Researcher: The target is a DUF421 domain-containing protein from Peribacillus.

Target sequence: MKKLLKGHSSLIIRNGELDIKQMKKNHLEIEQVRTMLRKQGVFILREVRDLYLEPGGDISVKLHSKAGSVTPDMLDLNPRDEAPSTLVIEEGQIKEEELRSVKKSKEWLLEGLQKRNYKKIEDILYGEWSETDGFYIQPYPKENSHIHQKT

Starting minibinder: MRRLLNIIRTIVRILKIIMEDWERGEEAPTVFLFRGYYFTLDEDGNLVIVPADVARRGDEKEWEEKAITLSPEETREFYDMLSEILEKNQ

Modelled complex:
């Protein structure tokens, strides 16, 4: 099986979480992942359960069941207007221009994060926000809870 | 030819996951988005392949015209056919 790795898919988002190691292996940045998803009409990372990078550079996306409904509700006839998410935190850094685009301050962001028990911006890998869905935050993994490293 | 084989390989993988999730009795449907199409099983186990923009617009007429629906038996035949193509073109 491993001898046929050429042409196999790579799992970039697994169970809703960006896989940093797979992104580095495939030379992908967060904004590139968002761009690939937007080309498929996915503007909210929260909707993505799994993202596969396929042979030839295509992606395939497994959606969370709620976001993946393909049956239009003809009785509704008014599809929900869903606001695209704004990337507000990328790899431990605030996206200040993006915050200005949605008329939010750095102080507003820091307060919102503190309410969700995130004290340090540098601990956050990915943060998006929308008016309709609020914050979606993925911290850096704690695989190296190097408590000893802090000493 | 390589591009086509990669597309077929991806579709085979998608179908396998969808069918396995169905067999496990997943409560919610498994839905994939690939190359502008949704792939899923409906409540009767039929494979539905529909352009994503058609599904998002919610136009029933476009859906009926542009969606492909395969029975469970036709779905397995489709999967087997694509798998055979991959085996013969390794």
């Amino acid at each position: 099986m491993k001898k046929l790795l050429k042409g196999h898919s790579s799992l970039i988002i697994r169970n809703g979480e960006l896989d940093i190691k797979q992104m580095k292996k495939n030379h992908l940045e967060i904004e590139q992942v968002r761009t690939m998803l937007r080309k498929q009409g996915v503007f909210i990372l929260r909707e993505v359960r799994d993202l596969y990078l396929e042979p030839g550079g295509d992606i395939s996306v497994k959606l969370h069941s709620k976001a993946g409904s393909v049956t239009p509700d003809m009785l509704d006839l008014n599809p929900r207007d869903e606001a695209p998410s704004t990337l507000v935190i990328e790899e431990g850094q605030i996206k200040e221009e993006e915050l200005r685009s949605v008329k939010k301050s750095k102080e507003w962001l820091l307060e919102g994060l503190q309410k969700r028990n995130y004290k340090k911006i540098e601990d956050i890998l990915y943060g998006e926000w929308s008016e309709t869905d609020g914050f979606y935050i993925q911290p850096y993994p704690k695989e190296n809870s190097h408590i000893h490293q802090k000493t | 030819m390589r591009r086509l084989l990669n597309i077929i390989r991806t579709i085979v993988r998608i179908l396998k996951i969808i069918m396995e999730d169905w067999e496990r009795g997943e409560e919610a449907p498994t839905v994939f988005l690939f190359r502008g199409y949704y792939f899923t099983l409906d409540e009767d186990g039929n494979l539905v392949i529909v352009p994503a923009d058609v599904a998002r617009r919610g136009d029933e007429k476009e859906w009926e015209e542009k969606a492909i629906t395969l029975s469970p038996e036709e779905t397995r035949e489709f999967y087997d056919m694509l798998s055979e193509i991959l085996e013969k073109n390794q």

Modeller: Every structure and binding outcome here is a prediction, with no measurement behind it.

Researcher: The first mutation is V31H. In the binder's first strand, V31 pairs backbones with target L63 and rests against G68. Is predicted binding up, down or flat?

Modeller: Down. The histidine keeps the backbone pairing but leans on target L63 instead of G68. A polar ring may suit this largely nonpolar spot less well than valine. The starting design remains the template.

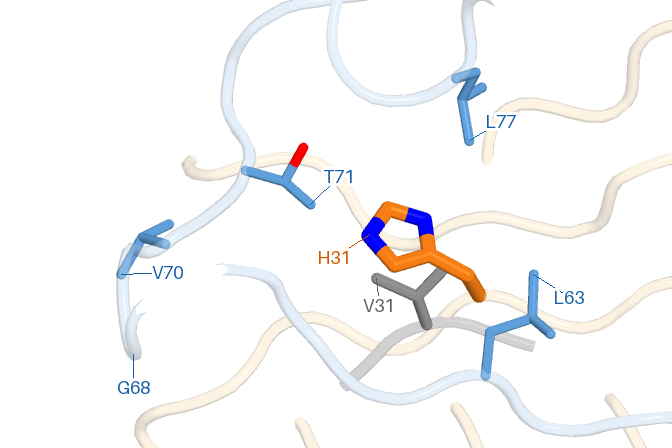
V31H beside target L63, G68 and V70, with the old side chain gray, the new one orange and target residues blue. Here and below, any dashes link polar atoms that lie close in one sampled model; the text counts only contacts that most of the models share.

Researcher: In neighboring binder strands, F34 lies against target D58 and S60, and Y38 against target L63 and V70. Is F34L+Y38F a neutral change for binding?

Modeller: No, it's predicted to be beneficial, and it becomes the template. L34 only grazes the target, while F38 nestles among target L63, L75 and L77. Removing a hydroxyl plausibly suits those leucines, though this round can't separate the two mutations.

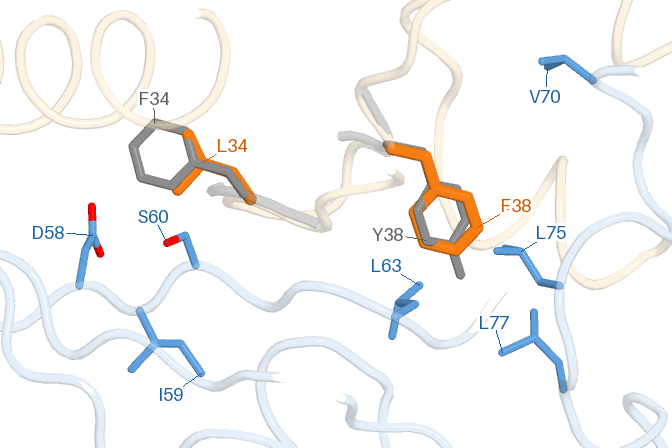
F34L and Y38F with target D58, S60, L63, L75 and L77.

Researcher: R56, in the binder's second helix, forms a salt bridge with target E47, hydrogen-bonds to the G41 backbone and touches L77. Does R56F sacrifice binding strength?

Modeller: Yes, predicted strength falls sharply. The phenylalanine finds no lasting contact, and the binder shifts on the target. A plain ring supplies neither charge nor hydrogen bonds, which probably explains the loss.

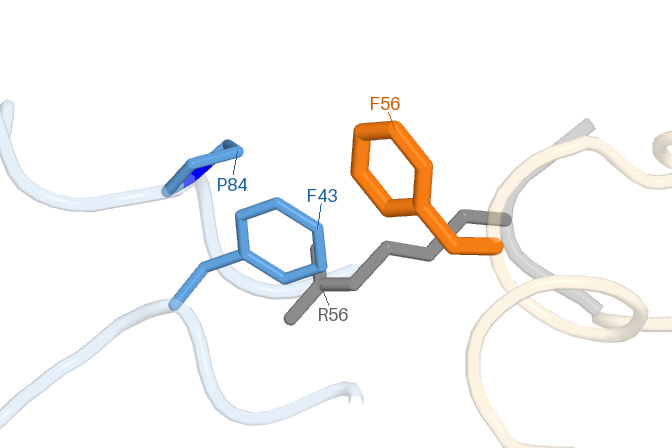
R56F with target F43 and P84, the old binder overlaid on the new pose.

Researcher: A28, in the loop before the binder's first strand, touches target K66. Does A28E leave affinity intact?

Modeller: No, predicted affinity drops. The glutamate gains a salt bridge with target R49, but binder R56 loses its bridge to target E47, and binder V31 leaves target M74. The new charge pair seems to cost more elsewhere than it brings.

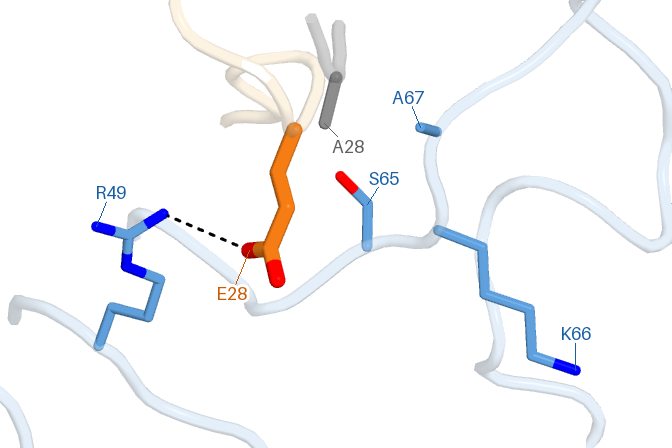
A28E with target R49, S65, K66 and A67.

Researcher: Binder T40, in the second strand, sits against target V70, and binder W63, in the third helix, against target T71 and P72. Before I order T40N+W63L, does it hurt binding?

Modeller: Yes, predicted binding suffers badly. The asparagine only brushes target V70 and the leucine only brushes target L75, while binder P29 and D42 also come away from V70. The pair probably leaves this nonpolar stretch poorly covered, but I can't divide the blame.

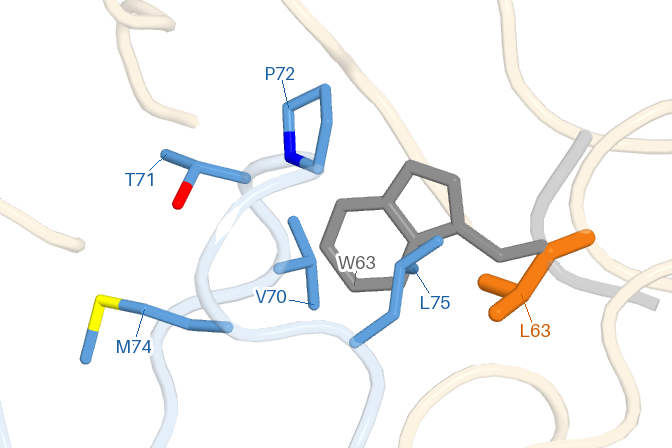
W63L with target V70, T71, P72 and L75.

Researcher: The binder's loop residue P29 makes a backbone hydrogen bond to target S65 and lies against V70. After P29W, is binding up, down or flat?

Modeller: Far down, in the prediction. Tryptophan reaches target S69, V70 and M74, but the S65 hydrogen bond goes, as does the bridge from binder R56 to target E47. Proline may hold the loop in a shape that a bulky ring disturbs.

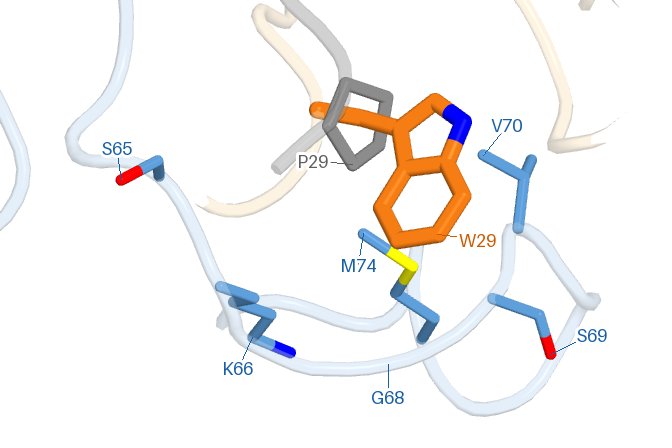
P29W with target S65, S69, V70 and M74.

Researcher: N6, in the binder's first helix, touches target P55. F32, in its first strand, covers target Y52, S60, V61 and K62. Is N6L+F32T neutral?

Modeller: No, it's predicted to be strongly detrimental. L6 keeps target P55 and adds L5, but T32 loses Y52 and scarcely reaches the others. I suspect threonine is too small to cover that strand surface, although neither mutation appears alone.

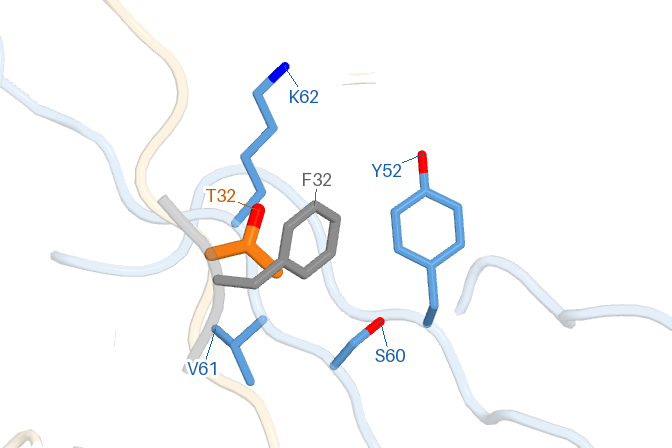
F32T with target Y52, S60, V61 and K62.

Researcher: R13, in the binder's first helix, bridges to target E54, hydrogen-bonds to the G7 backbone and touches S9. Binder A28 still meets target K66. Does R13A+A28K sacrifice strength?

Modeller: Yes, a great deal of predicted strength. A13 has no stable contact, while K28 lies along target S65, K66 and A67. Losing the arginine's polar links is a likely cause, though placing a lysine beside another lysine could contribute.

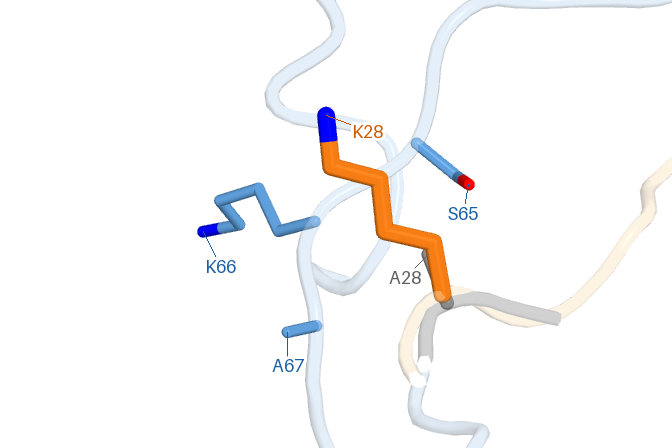
A28K with target S65, K66 and A67.

Researcher: The binder's loop residue E27 skims target A67 and G68, and its W63 rests on target T71 and P72. Does E27D+W63R leave affinity intact?

Modeller: No, modelled affinity drops. D27 skims the same residues, but the arginine gives up target T71 and P72 and only grazes L75. Binder E60 loses target P72 too. A flexible, charged chain is probably a poor substitute for a broad ring there, though the aspartate may also matter.

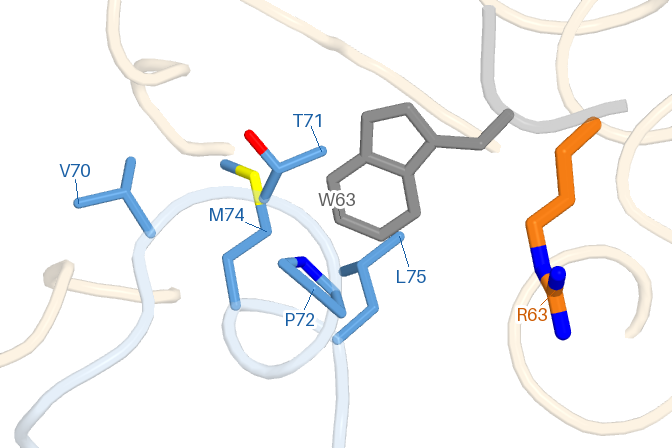
W63R with target T71, P72, M74 and L75.

Researcher: R9, in the binder's first helix, hardly reaches target G7. R35, in the turn after the first strand, bridges to target D58 and makes a backbone hydrogen bond to Q40. Would ordering R9Q+R35E be a setback for binding?

Modeller: Yes, a large one is predicted. Q9 touches target L5, and E35 keeps the backbone bond but now puts a negative charge next to target D58. Turning attraction into repulsion is the likeliest explanation, though it isn't isolated.

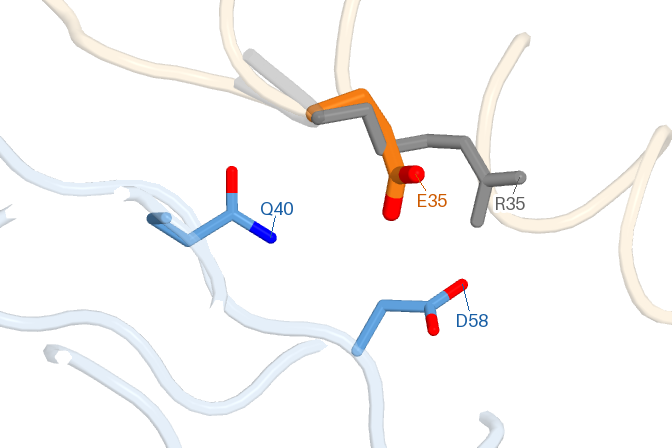
R35E with target Q40 and D58.

Researcher: Binder R13 engages target G7, S9 and E54. In this template, binder V31 pairs with target L63 and touches M74 and L75. With R13N+V31Q, up, down or flat?

Modeller: Predicted binding is far down. No reliable placement of the binder emerges, so there are no new contacts to read. I can only infer that losing the long cation, making the valine site polar, or both, undermines the fit.

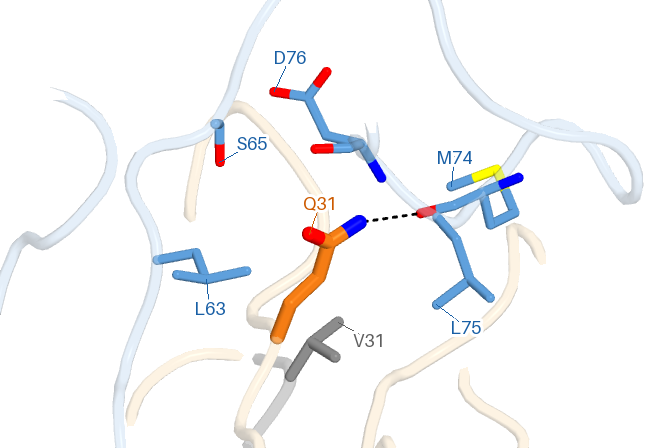
V31Q with target L63, M74 and L75.

Researcher: Back to binder A28, against target K66, and binder W63, against target T71 and P72. Is A28P+W63Y neutral?

Modeller: No, it's predicted to be detrimental. The tyrosine keeps target T71 and P72 and adds a hydrogen bond to the V70 backbone, while P28 touches target S65. But the binder shifts, and its P29 loses target S65 and V70. Consecutive prolines may reshape the loop, so tyrosine isn't necessarily at fault.

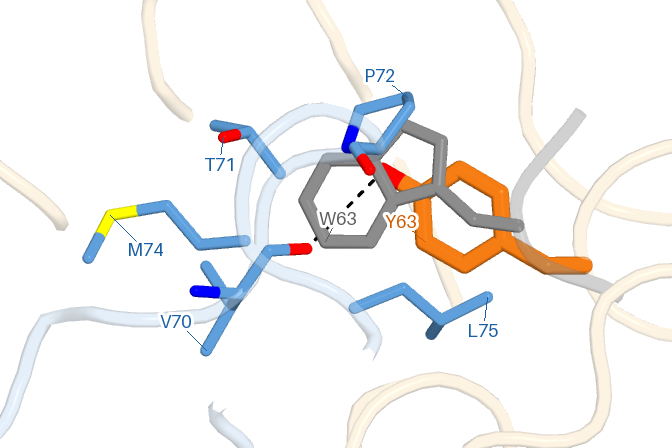
W63Y with target V70, T71 and P72.

Researcher: I14, in the binder's first helix, just brushes target S60, and binder F32 spans target Y52 and S60 through K62. Does I14Y+F32Y sacrifice strength?

Modeller: Yes, heavily in the prediction, and the binder has no trustworthy pose. Both positions face target S60, so two larger side chains might crowd each other, but there are no contacts to confirm that.

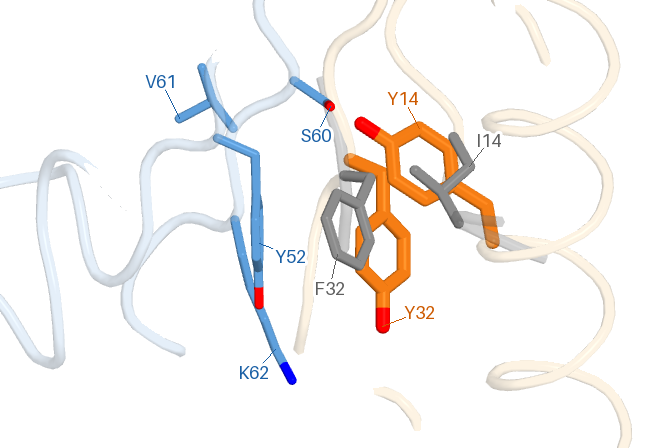
I14Y and F32Y with target Y52, S60, V61 and K62.

Researcher: M19, in the binder's first helix, has no regular contact with the target, and binder A28 touches target K66. Does M19L+A28E leave affinity intact?

Modeller: No, computed affinity falls. L19 stays clear of the target, and E28 touches target S65 without bridging to R49. Binder P29 loses target V70, and binder V31 again loses target M74. Since A28E also fares worse alone, it is the likelier cause. The template still has only F34L+Y38F.

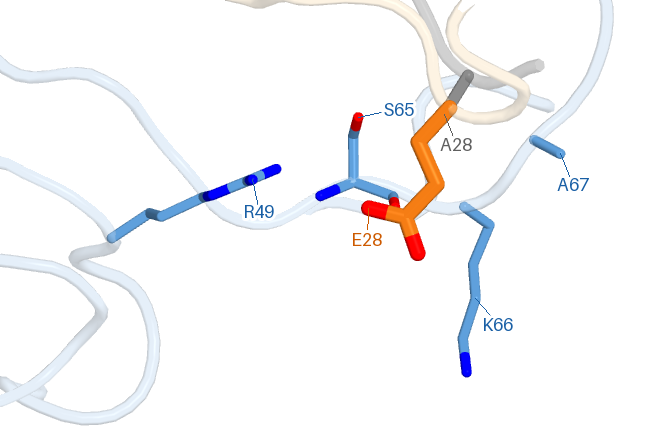
A28E with target R49, S65 and K66.

Researcher: F38, in the binder's second strand, sits among target L63, L75 and L77. Before F38L goes on the order sheet, does it hurt binding?

Modeller: No, it's predicted to help, and it becomes the template. The leucine only lightly touches target L63 and L75, binder L33 loses target Q40, and binder R56 comes near the like-charged target R80. Those contacts don't explain the gain. A smaller nonpolar side chain may simply fit more comfortably.

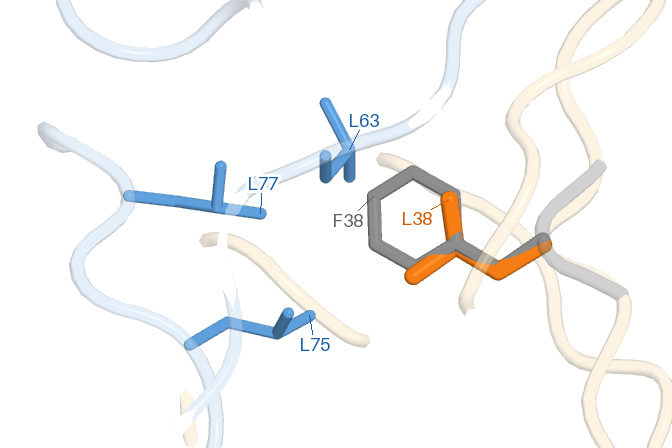
F38L with target L63, L75 and L77.

Researcher: Which design is best overall?

Modeller: The one carrying F34L+Y38L relative to the start. It has better predicted binding and a confidently modelled interface.

Final sequence: MRRLLNIIRTIVRILKIIMEDWERGEEAPTVFLLRGYLFTLDEDGNLVIVPADVARRGDEKEWEEKAITLSPEETREFYDMLSEILEKNQ

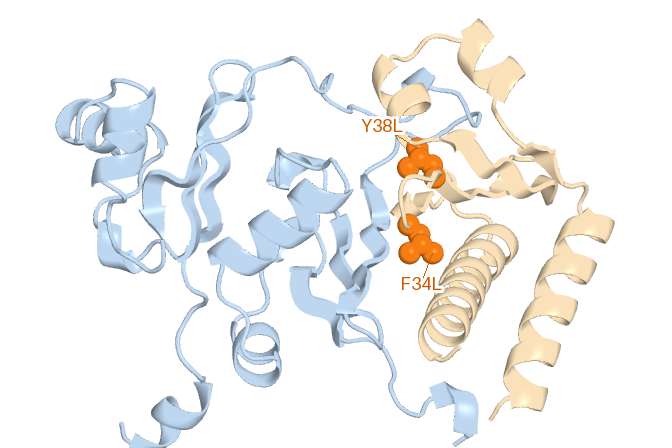
The final complex, with the target pale blue, the binder pale orange and the side chains that differ from the start as orange spheres.

Researcher: So what does this target want from a binder?

Modeller: The predictions favor a binder strand whose V31 and L33 pair backbones with target L63 and V61, with F32 covering target Y52 and K62. Around the target's nonpolar L63, V70, P72, M74 and L75, they favor binder P29, V31, T40 and the broad ring of W63. At binder position 38, leucine beats phenylalanine. Leucine at 34 is carried along, but its own contribution is unknown.

They also favor keeping arginines opposite the target's acids: binder R13 at E54, R35 at D58 and R56 at E47. The evidence is cleanest for R56, since R13, R35, F32, T40 and W63 only change alongside other mutations.

They argue against removing or reversing those charges, putting polar side chains at binder position 31, and replacing A28 or P29 in the binder's loop. An added contact is no guarantee, since a new salt bridge or a bigger ring can come with weaker predicted binding when the rest of the interface gives way.